# Mutations at the interface between a three-stranded minibinder and a UspA-like protein

The target is the universal stress protein UspA-like protein from Cyanophyceae. The binder covered a mixed surface: an exposed strand, the helix after it, a greasy loop before it, and the start of a second helix bearing charged residues. Structures and outcomes alike were computed: models of each complex were generated and binding was predicted from them, with nothing measured.

Target sequence: MFQKILVAIDDSELSRTIFERSLTLAKADRSELMLIHVLTMLDDFYPGDTFIGIPASAMRIYAEKLEKREQAGIEKLRLLESEATAAGVVTKFTQNIGDPGKMICEVAKTWNANLVVIGRRGLSGLSELFSGSVSNYVLHHSPCDVLTIQGIARTVPQPEPPKIVACAT

Starting minibinder: PKHLHRVSITLIVRENGKLKRKQVTYKKLMDSNEIQALQRNTIKKMAKLIDELNIQYLEIRIKQID

Computed backbone of the complex, before any changes:
Amino acid sequence: MFQKILVAIDDSELSRTIFERSLTLAKADRSELMLIHVLTMLDDFYPGDTFIGIPASAMRIYAEKLEKREQAGIEKLRLLESEATAAGVVTKFTQNIGDPGKMICEVAKTWNANLVVIGRRGLSGLSELFSGSVSNYVLHHSPCDVLTIQGIARTVPQPEPPKIVACAT
Amino acid sequence: PKHLHRVSITLIVRENGKLKRKQVTYKKLMDSNEIQALQRNTIKKMAKLIDELNIQYLEIRIKQID
């Protein structure tokens, strides 16, 4: 059914839910998993700027911040890959820098994914109508089937495991 | 989609107490993701070389030319 599942992992706690549901699918179908994390540093630099001028001290701060985010992302990917492998699922991971939606679609195409699993930005009760720009892009441009996972969050967006999932089961 | 861009990367370095300007300029076909990656990778690479090259300032200019 789904032989190759590309799973998008972001910086949120929704990533745990996305991973667990993807792992459940992969076990059922005997699929391969590819975990993708796309790193963006938009808060410090505007994408598409024609000019960046930056003193050495700011470069150090940016590079340290980027290094920490890269390391944290790789550590998360390694842990998830290890969990999936222990569950008997062939798994690999990749970390990319850039626009998340575009990178996810490009990797799905080059790896020949049959399914892309993505999350939407976390929801606090009234923000369910907030469409994630990443999920919207992927739904429109994906070369294959797309599964979107919507987390349920409290009134404050929290990077926590999905406790509401436990209530639903 | 990709477009042709002119890329100029300029360093201001301090050599023997004097500020010196070093620049490379080239053309590259890039989309928005590749532009962001170029900017971020250049800053990350140069940040590692600040002490070795005594870098004071980095400038990256990218202009679409097609």
């Amino acid at each position: 059914m789904f032989q190759k599942i590309l799973v998008a992992i972001d910086d949120s706690e929704l990533s745990r839910t996305i991973f667990e549901r993807s792992l459940t699918l992969a076990k059922a179908d005997r699929s391969e998993l590819m975990l993708i994390h796309v790193l963006t540093m938009l808060d410090d630099f505007y994408p598409g700027d024609t000019f960046i001028g930056i003193p050495a001290s700011a470069m150090r701060i940016y590079a340290e911040k980027l290094e920490k985010r890269e390391q944290a992302g790789i550590e998360k990917l390694r842990l998830l890959e290890s969990e999936a492998t222990a569950a008997g699922v062939v798994t690999k991971f990749t970390q990319n820098i850039g626009d998340p939606g575009k990178m996810i679609c490009e990797v799905a195409k080059t790896w020949n994914a049959n399914l892309v699993v993505i999350g939407r930005r976390g929801l606090s009760g009234l923000s369910e109508l907030f469409s994630g720009s990443v999920s919207n892009y992927v739904l429109h441009h994906s070369p294959c089937d797309v599964l979107t996972i919507q987390g349920i969050a409290r009134t404050v967006p929290q990077p926590e495991p999905p406790k509401i999932v436990a209530c639903a089961t | 989609p990709k477009h042709l861009h002119r890329v100029s990367i300029t360093l201001i370095v301090r050599e023997n107490g004097k500020l010196k300007r070093k620049q490379v300029t080239y053309k590259k076909l890039m989309d928005s993701n590749e532009i962001q990656a170029l900017q971020r990778n250049t800053i990350k690479k140069m940040a590692k070389l600040i002490d070795e090259l005594n870098i004071q300032y980095l400038e990256i200019r990218i202009k679409q030319i097609d």

Two binder elements did the work. Strand 3 paired its backbone with the target strand, Gln56 with Ala56, Leu58 with Ile54, Ile60 with Ile52 and Ile62 with Thr50. Helix 1 lay over the target's Met59 and Leu66 and reached the loops around Met41 and Asp99. Salt bridges joined binder Lys44 to target Glu70 and binder Asp51 to target Arg60. The starting design was the first parent.

## I50W

Ile50, on binder helix 1, rested against the target's Ala56, Met59 and Arg60. The mutation put the largest aromatic side chain in its place. Predicted affinity fell sharply, and the parent was kept. The model gave no reliable placement for Trp50, so its contacts can't be read. Sheer size is a likely reason, since tryptophan is much bulkier than isoleucine.

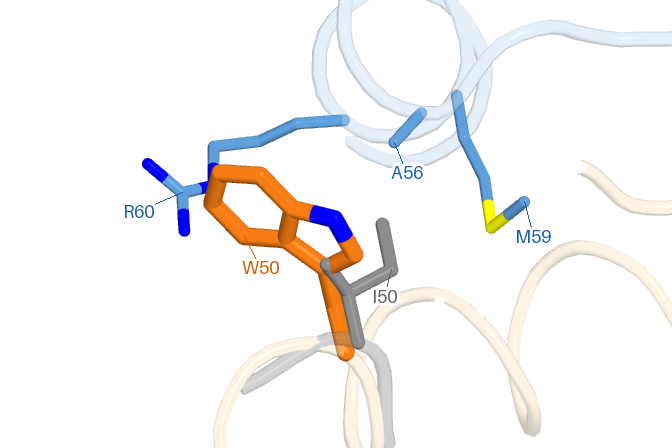
I50W beside target residues Ala56, Met59 and Arg60, with the old side chain gray, the new one orange and the target blue. Each close-up shows one of several predicted models, with close polar atoms joined by dashes; only those that persist from model to model count as bonds in the text.

## R61L with I62N

Both mutations fell on strand 3. Arg61 lay against the target's Phe51, while Ile62 held a backbone hydrogen bond with Thr50. For this variant, predicted affinity was far lower, so the parent stayed. Neither new residue was placed with confidence; the contacts don't explain the drop, nor do they show which mutation mattered more.

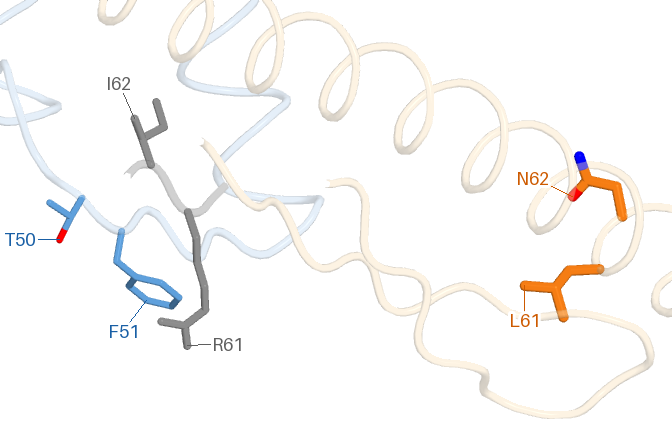
R61L and I62N near target residues Thr50 and Phe51, with the variant laid onto the earlier design's pose.

## A47I with E59P

Ala47, on helix 1, touched the target's Met59, and Glu59, on strand 3, lay against Phe51. The variant enlarged the first side chain and made the second a proline. A steep drop in predicted affinity followed, leaving the parent in place. No dependable interface was modelled. Proline fits poorly within a strand, which may have contributed, but the pair was never separated.

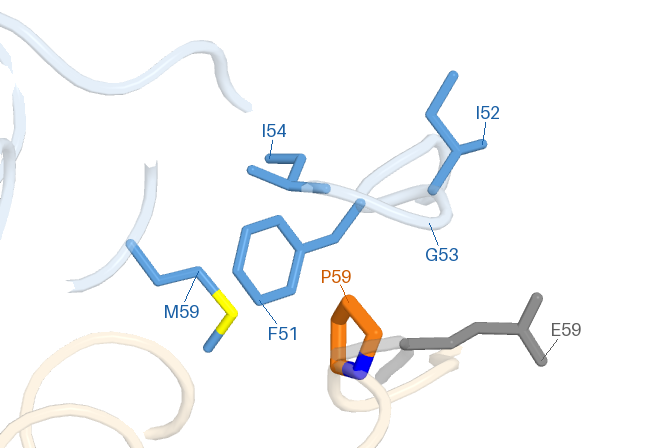
E59P near target residues Phe51, Ile52, Gly53, Ile54 and Met59.

## D51W with L58W

Asp51, at the end of helix 1, formed a salt bridge with the target's Arg60. Leu58, on strand 3, paired with Ile54 through its backbone and covered Ile54 and Met59 with its side chain. With tryptophan at both positions, predicted affinity was much lower, and the parent was retained. The new contacts could not be read reliably. Loss of the negative charge facing Arg60 probably hurt, though the share due to L58W is unknown.

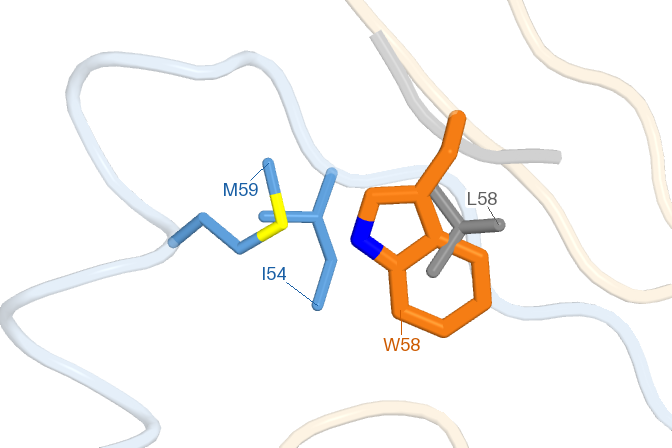
L58W near target residues Ile54 and Met59.

## V24T with Q39I

Val24, on strand 2, had no steady contact with the target. Gln39, on helix 1, hydrogen-bonded through its side chain to the backbone of Asp49 and lay against Ile52. Predicted affinity rose, and this variant became the new parent. Ile39 gave up the hydrogen bond but kept Ile52. Elsewhere, binder Ser32 gained a hydrogen bond to Lys102 and Gln36 reached Gly98, while Ile43 lost Phe45 and Ile52. A greasy side chain facing Ile52 is a plausible benefit, but V24T was not tested apart.

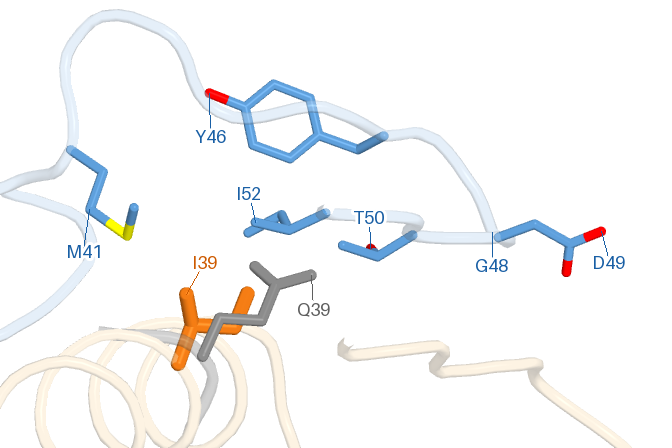
Q39I near target residues Met41, Tyr46, Gly48, Asp49, Thr50 and Ile52.

## R40Y

In this parent, Arg40 on helix 1 lay across the target's Leu39, Met41, Leu66 and Ile97, a largely hydrophobic patch. Replacing it with tyrosine gave higher predicted affinity, and the mutation was carried forward. Tyr40 still covered Met41, Leu66 and Ile97, and added a hydrogen bond to Glu70. Ile35 also gained contact with Phe45, and Gln36 with Met41. The likely reason is that tyrosine pairs an aromatic face for the greasy patch with a polar group for Glu70.

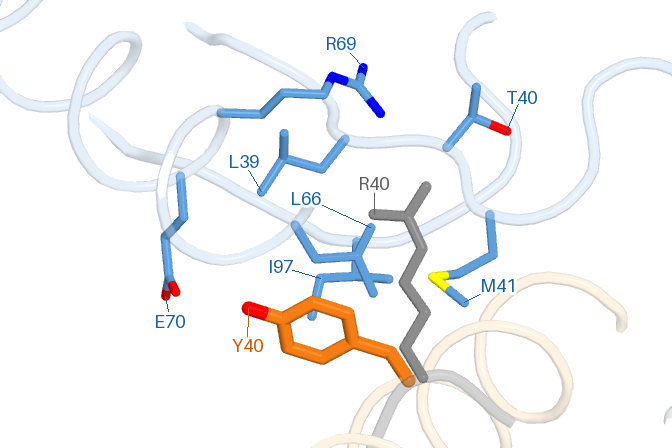
R40Y near target residues Leu39, Thr40, Met41, Leu66, Arg69, Glu70 and Ile97.

## M46V with I60W

Met46, on helix 1, made only marginal contact with the target's Met59. Ile60, on strand 3, paired with Ile52 through its backbone. Predicted affinity was lower for the variant, and the parent held. Yet Val46 now rested on Met59, and Trp60 kept the backbone pairing while adding side-chain contact with Ile52. Ile43 gained Ala63; Ile35 lost Phe45. These mostly favorable contacts don't account for the result.

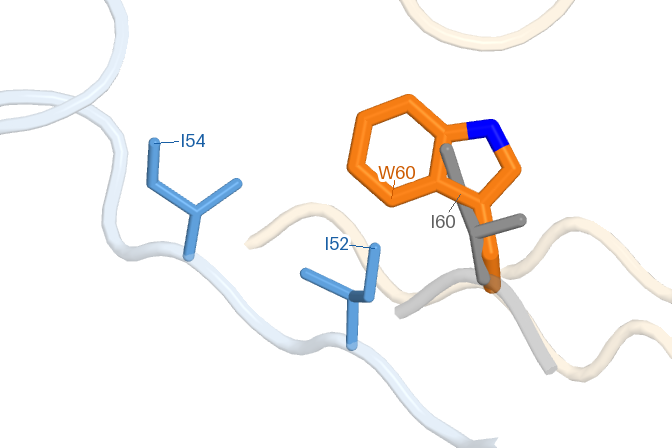
I60W near target residues Ile52 and Ile54.

## L58V with I62T

Leu58 paired with the target's Ile54 and covered Ile54 and Met59; Ile62 paired with Thr50. Both mutations left the binder with smaller side chains on strand 3. Predicted affinity was essentially unchanged, so the parent remained. Val58 kept the backbone bond and Met59 but lost side-chain contact with Ile54. Thr62 kept its pairing and added side-chain hydrogen bonds to Thr50. Contact with Met59 passed from Ala47 to Met46, and the Gln64 backbone bonded to Asp49. The gains and losses may have offset each other.

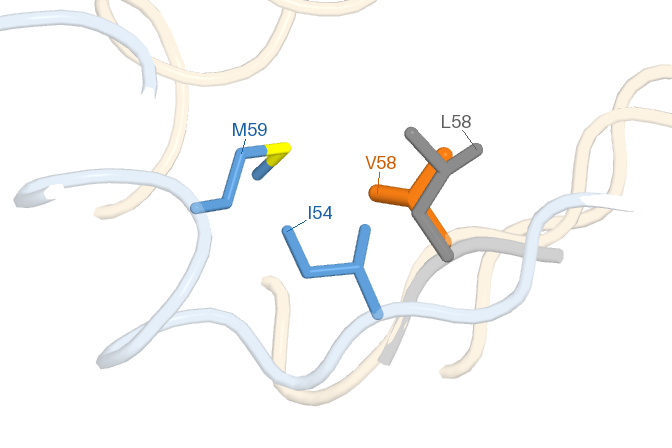
L58V near target residues Ile54 and Met59.

## Y57M with L58V

Tyr57, on strand 3, lay over the target's Gly53, Ile54 and Pro55, next to Leu58 with its contacts to Ile54 and Met59. The variant replaced both side chains with aliphatic ones. Predicted affinity barely moved, and the parent was kept. Met57 still covered Ile54 and Pro55 but left Gly53; Val58 kept its backbone bond and Met59. Again, Met46 took over from Ala47 at Met59. Hydrophobic contact largely survived, which probably explains the tie.

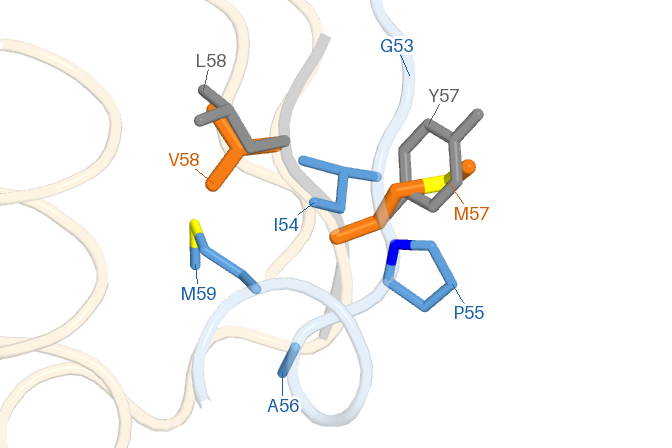
Y57M and L58V near target residues Gly53, Ile54, Pro55, Ala56 and Met59.

## M46H

Met46 on helix 1 only grazed the target's Met59. Here it became histidine, with no other mutation. Predicted affinity held level, and the parent did not change. His46 made the same marginal contact. With so little interaction to lose, the position was probably tolerant of this swap.

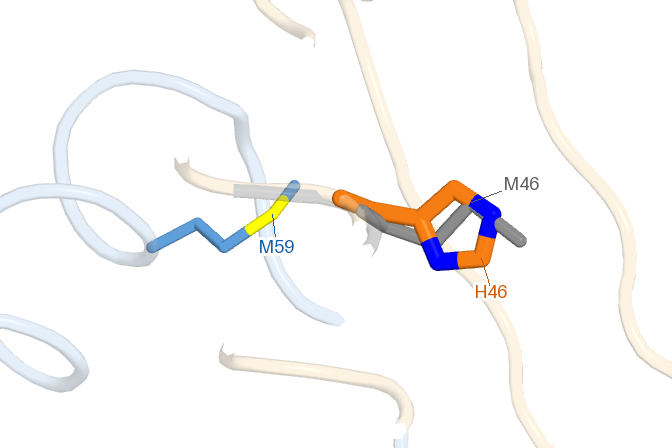
M46H near target residue Met59.

## M46I with I55M

Met46 and Ile55, the latter in the loop before strand 3, both sat at the edge of the contact area: the first grazed the target's Met59, the second Ala56 and Met59. The variant matched the parent in predicted affinity and was not carried forward. Both new side chains made firmer contact, Ile46 with Met59 and Met55 with Ala56 and Met59. Ile43 gained Ile54 while Leu58 lost it. That exchange may be why the extra contact brought no net benefit.

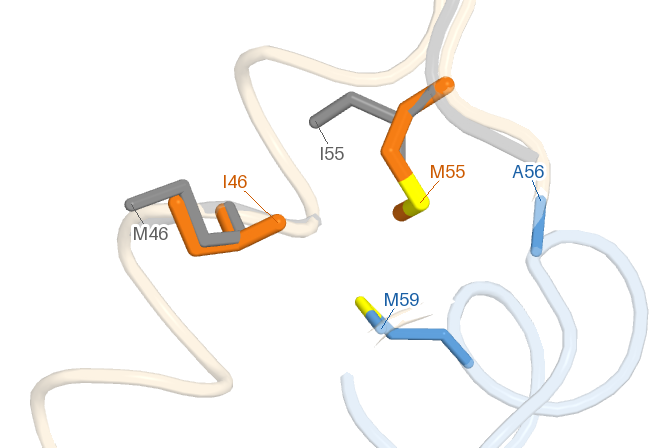
M46I and I55M near target residues Ala56 and Met59.

## N33W

Asn33, at the start of helix 1, hydrogen-bonded through its side chain to the backbone of Asp99 and to Glu106, and also touched the target's Gly98 and Met103. Changing it to tryptophan lowered predicted affinity, and the parent stayed. Trp33 lay against Thr40 and Pro100 instead. Hydrogen bonds from Ser32 to Lys102 and from Gln36 to the Met41 backbone also disappeared. The likely cost was polar: tryptophan did not replace the bonds asparagine had made.

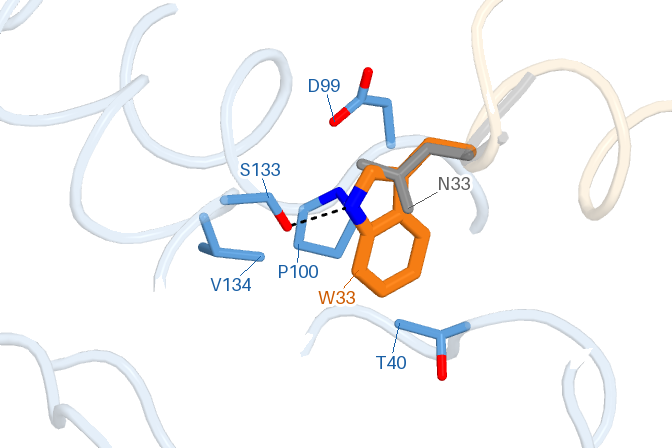
N33W near target residues Thr40, Asp99, Pro100, Ser133 and Val134, with the old binder laid onto the new pose.

## E34D with Q36H

Both residues sat on helix 1. Glu34 had no steady target contact. Gln36 hydrogen-bonded to Thr40 and to the backbone of Met41 and Leu42, and touched Met41 and Gly98. Predicted affinity climbed, making this variant the new parent. His36 kept only the Thr40 hydrogen bond but spread over Thr40, Met41, Phe45, Ile97, Gly98 and Asp99. Ser32 lost its bond to Lys102, and Asn33 its contact with Gly98. The broader contact of an aromatic ring may have helped, although E34D was not isolated.

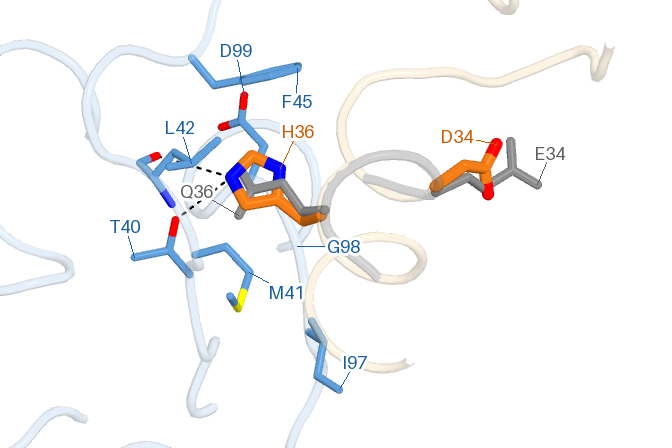
E34D and Q36H near target residues Thr40, Met41, Leu42, Phe45, Ile97, Gly98 and Asp99.

## K44R with L58R

Lys44, on helix 1, formed a salt bridge with the target's Glu70; Leu58, on strand 3, paired with Ile54 and covered Ile54 and Met59. Both became arginine. Predicted affinity dropped sharply, and the parent was retained. Arg44 kept the salt bridge and added Leu66 and Glu67. Arg58 kept its backbone bond, but its side chain lost Ile54 and Met59. A charged group at that greasy site is the likelier problem, though K44R was not tested alone.

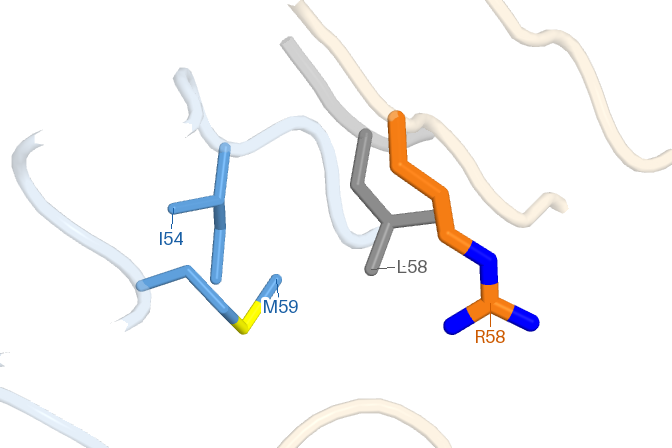
L58R near target residues Ile54 and Met59.

## Y40F with I55K

Tyr40 covered the target's Met41, Leu66 and Ile97 and hydrogen-bonded to Glu70. Ile55 grazed Ala56 and Met59. This variant's predicted affinity was far lower, so the parent stood. Phe40 still covered the hydrophobic patch, and Leu39 too, but could not hydrogen-bond to Glu70. Lys55 only grazed Ala56. Ile50 lost Arg60, Leu58 lost Ile54 and Gln64 lost Gly48. The missing hydroxyl may have contributed, but I55K could equally have done so.

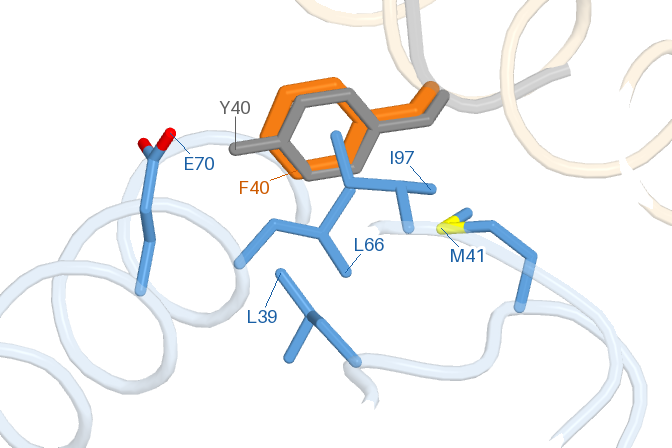
Y40F near target residues Leu39, Met41, Leu66, Glu70 and Ile97.

## Y40H with Y57L

Tyr40 again started with its hydrophobic contacts and its bond to Glu70, while Tyr57 covered Gly53, Ile54 and Pro55. Predicted affinity was lower with both replaced, and the parent was unchanged. His40 kept Met41, Leu66 and Ile97 but not the Glu70 hydrogen bond; Leu57 kept Ile54 and Pro55 but not Gly53. Loss of the bond to Glu70 is a plausible reason, with the contribution of Y57L unresolved.

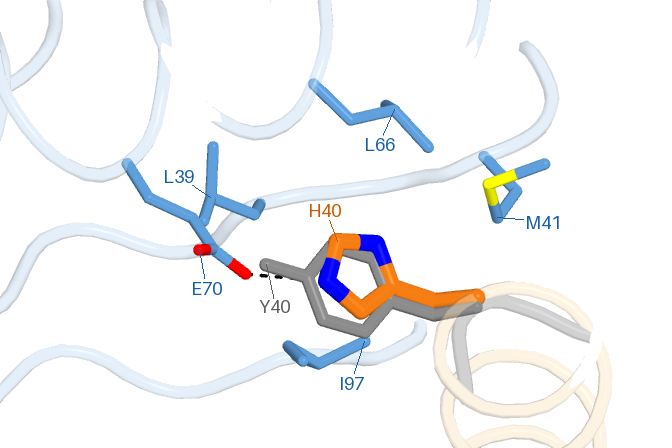
Y40H near target residues Leu39, Met41, Leu66, Glu70 and Ile97.

## E59K with Q64V

Glu59 lay against the target's Phe51, and Gln64, near the end of strand 3, against Gly48. The variant reversed the charge at one position and removed the polar group at the other. Predicted affinity stayed about the same, and the parent was kept. Lys59 still covered Phe51, while Val64 only brushed Asp49. The preserved contact with Phe51 may explain the tolerance.

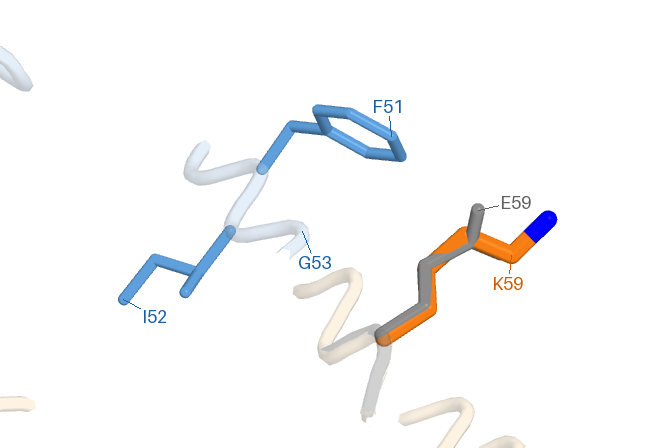
E59K near target residues Phe51, Ile52 and Gly53.

## The best design

The overall best was the variant that added E34D and Q36H to V24T, Q39I and R40Y. Its predicted affinity was far higher than that of the starting design, and its modelled interface was confident. Whether it binds in reality is unknown.

Best design: PKHLHRVSITLIVRENGKLKRKQTTYKKLMDSNDIHALIYNTIKKMAKLIDELNIQYLEIRIKQID

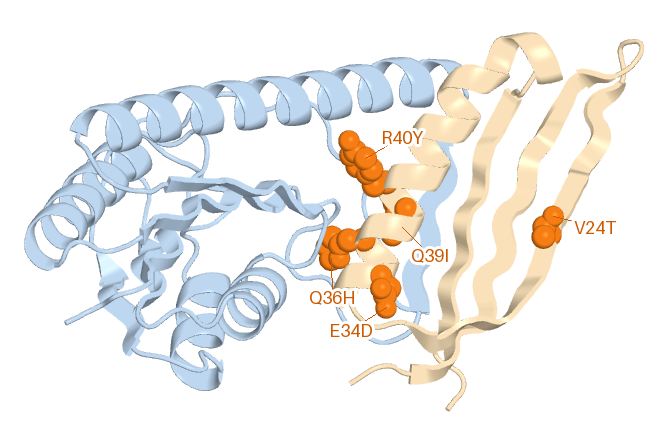
The whole final complex, with the target pale blue, the binder pale orange and the side chains that differ from the start shown as orange spheres.

## What this target wants from a binder

The predictions favored a strand that pairs with target residues Thr50 to Ala56, beside a helix that is greasy over the hydrophobic surface and polar at its rim.

On strand 3, position 58 favored a mid-sized aliphatic side chain over Ile54 and Met59. Valine was tolerated in two pairs, while the pairs containing tryptophan or arginine fared far worse. Position 59 tolerated lysine alongside Q64V, but proline is best avoided there, with the caution that it was tried only with A47I. Threonine at 62 was tolerated with L58V; asparagine there came with R61L and a sharp loss.

On helix 1, position 50 favored isoleucine over tryptophan, a result from a single mutation. Position 40 favored tyrosine, which covers Met41, Leu66 and Ile97 and hydrogen-bonds to Glu70. It clearly beat arginine, while phenylalanine and histidine fared worse only in company with other mutations. Position 33 favored a small polar residue that can bond near Asp99 and Glu106, not tryptophan. Isoleucine at 39 and histidine at 36 looked favorable, though each arrived with a partner.

Opposite charges also suit the rim: Lys44 faces Glu70, and Asp51 faces Arg60. Position 46 matters less, since histidine alone changed nothing. Above all, added contact did not guarantee higher predicted affinity, so a new side chain should also preserve the hydrogen bonds and neighboring contacts already in place.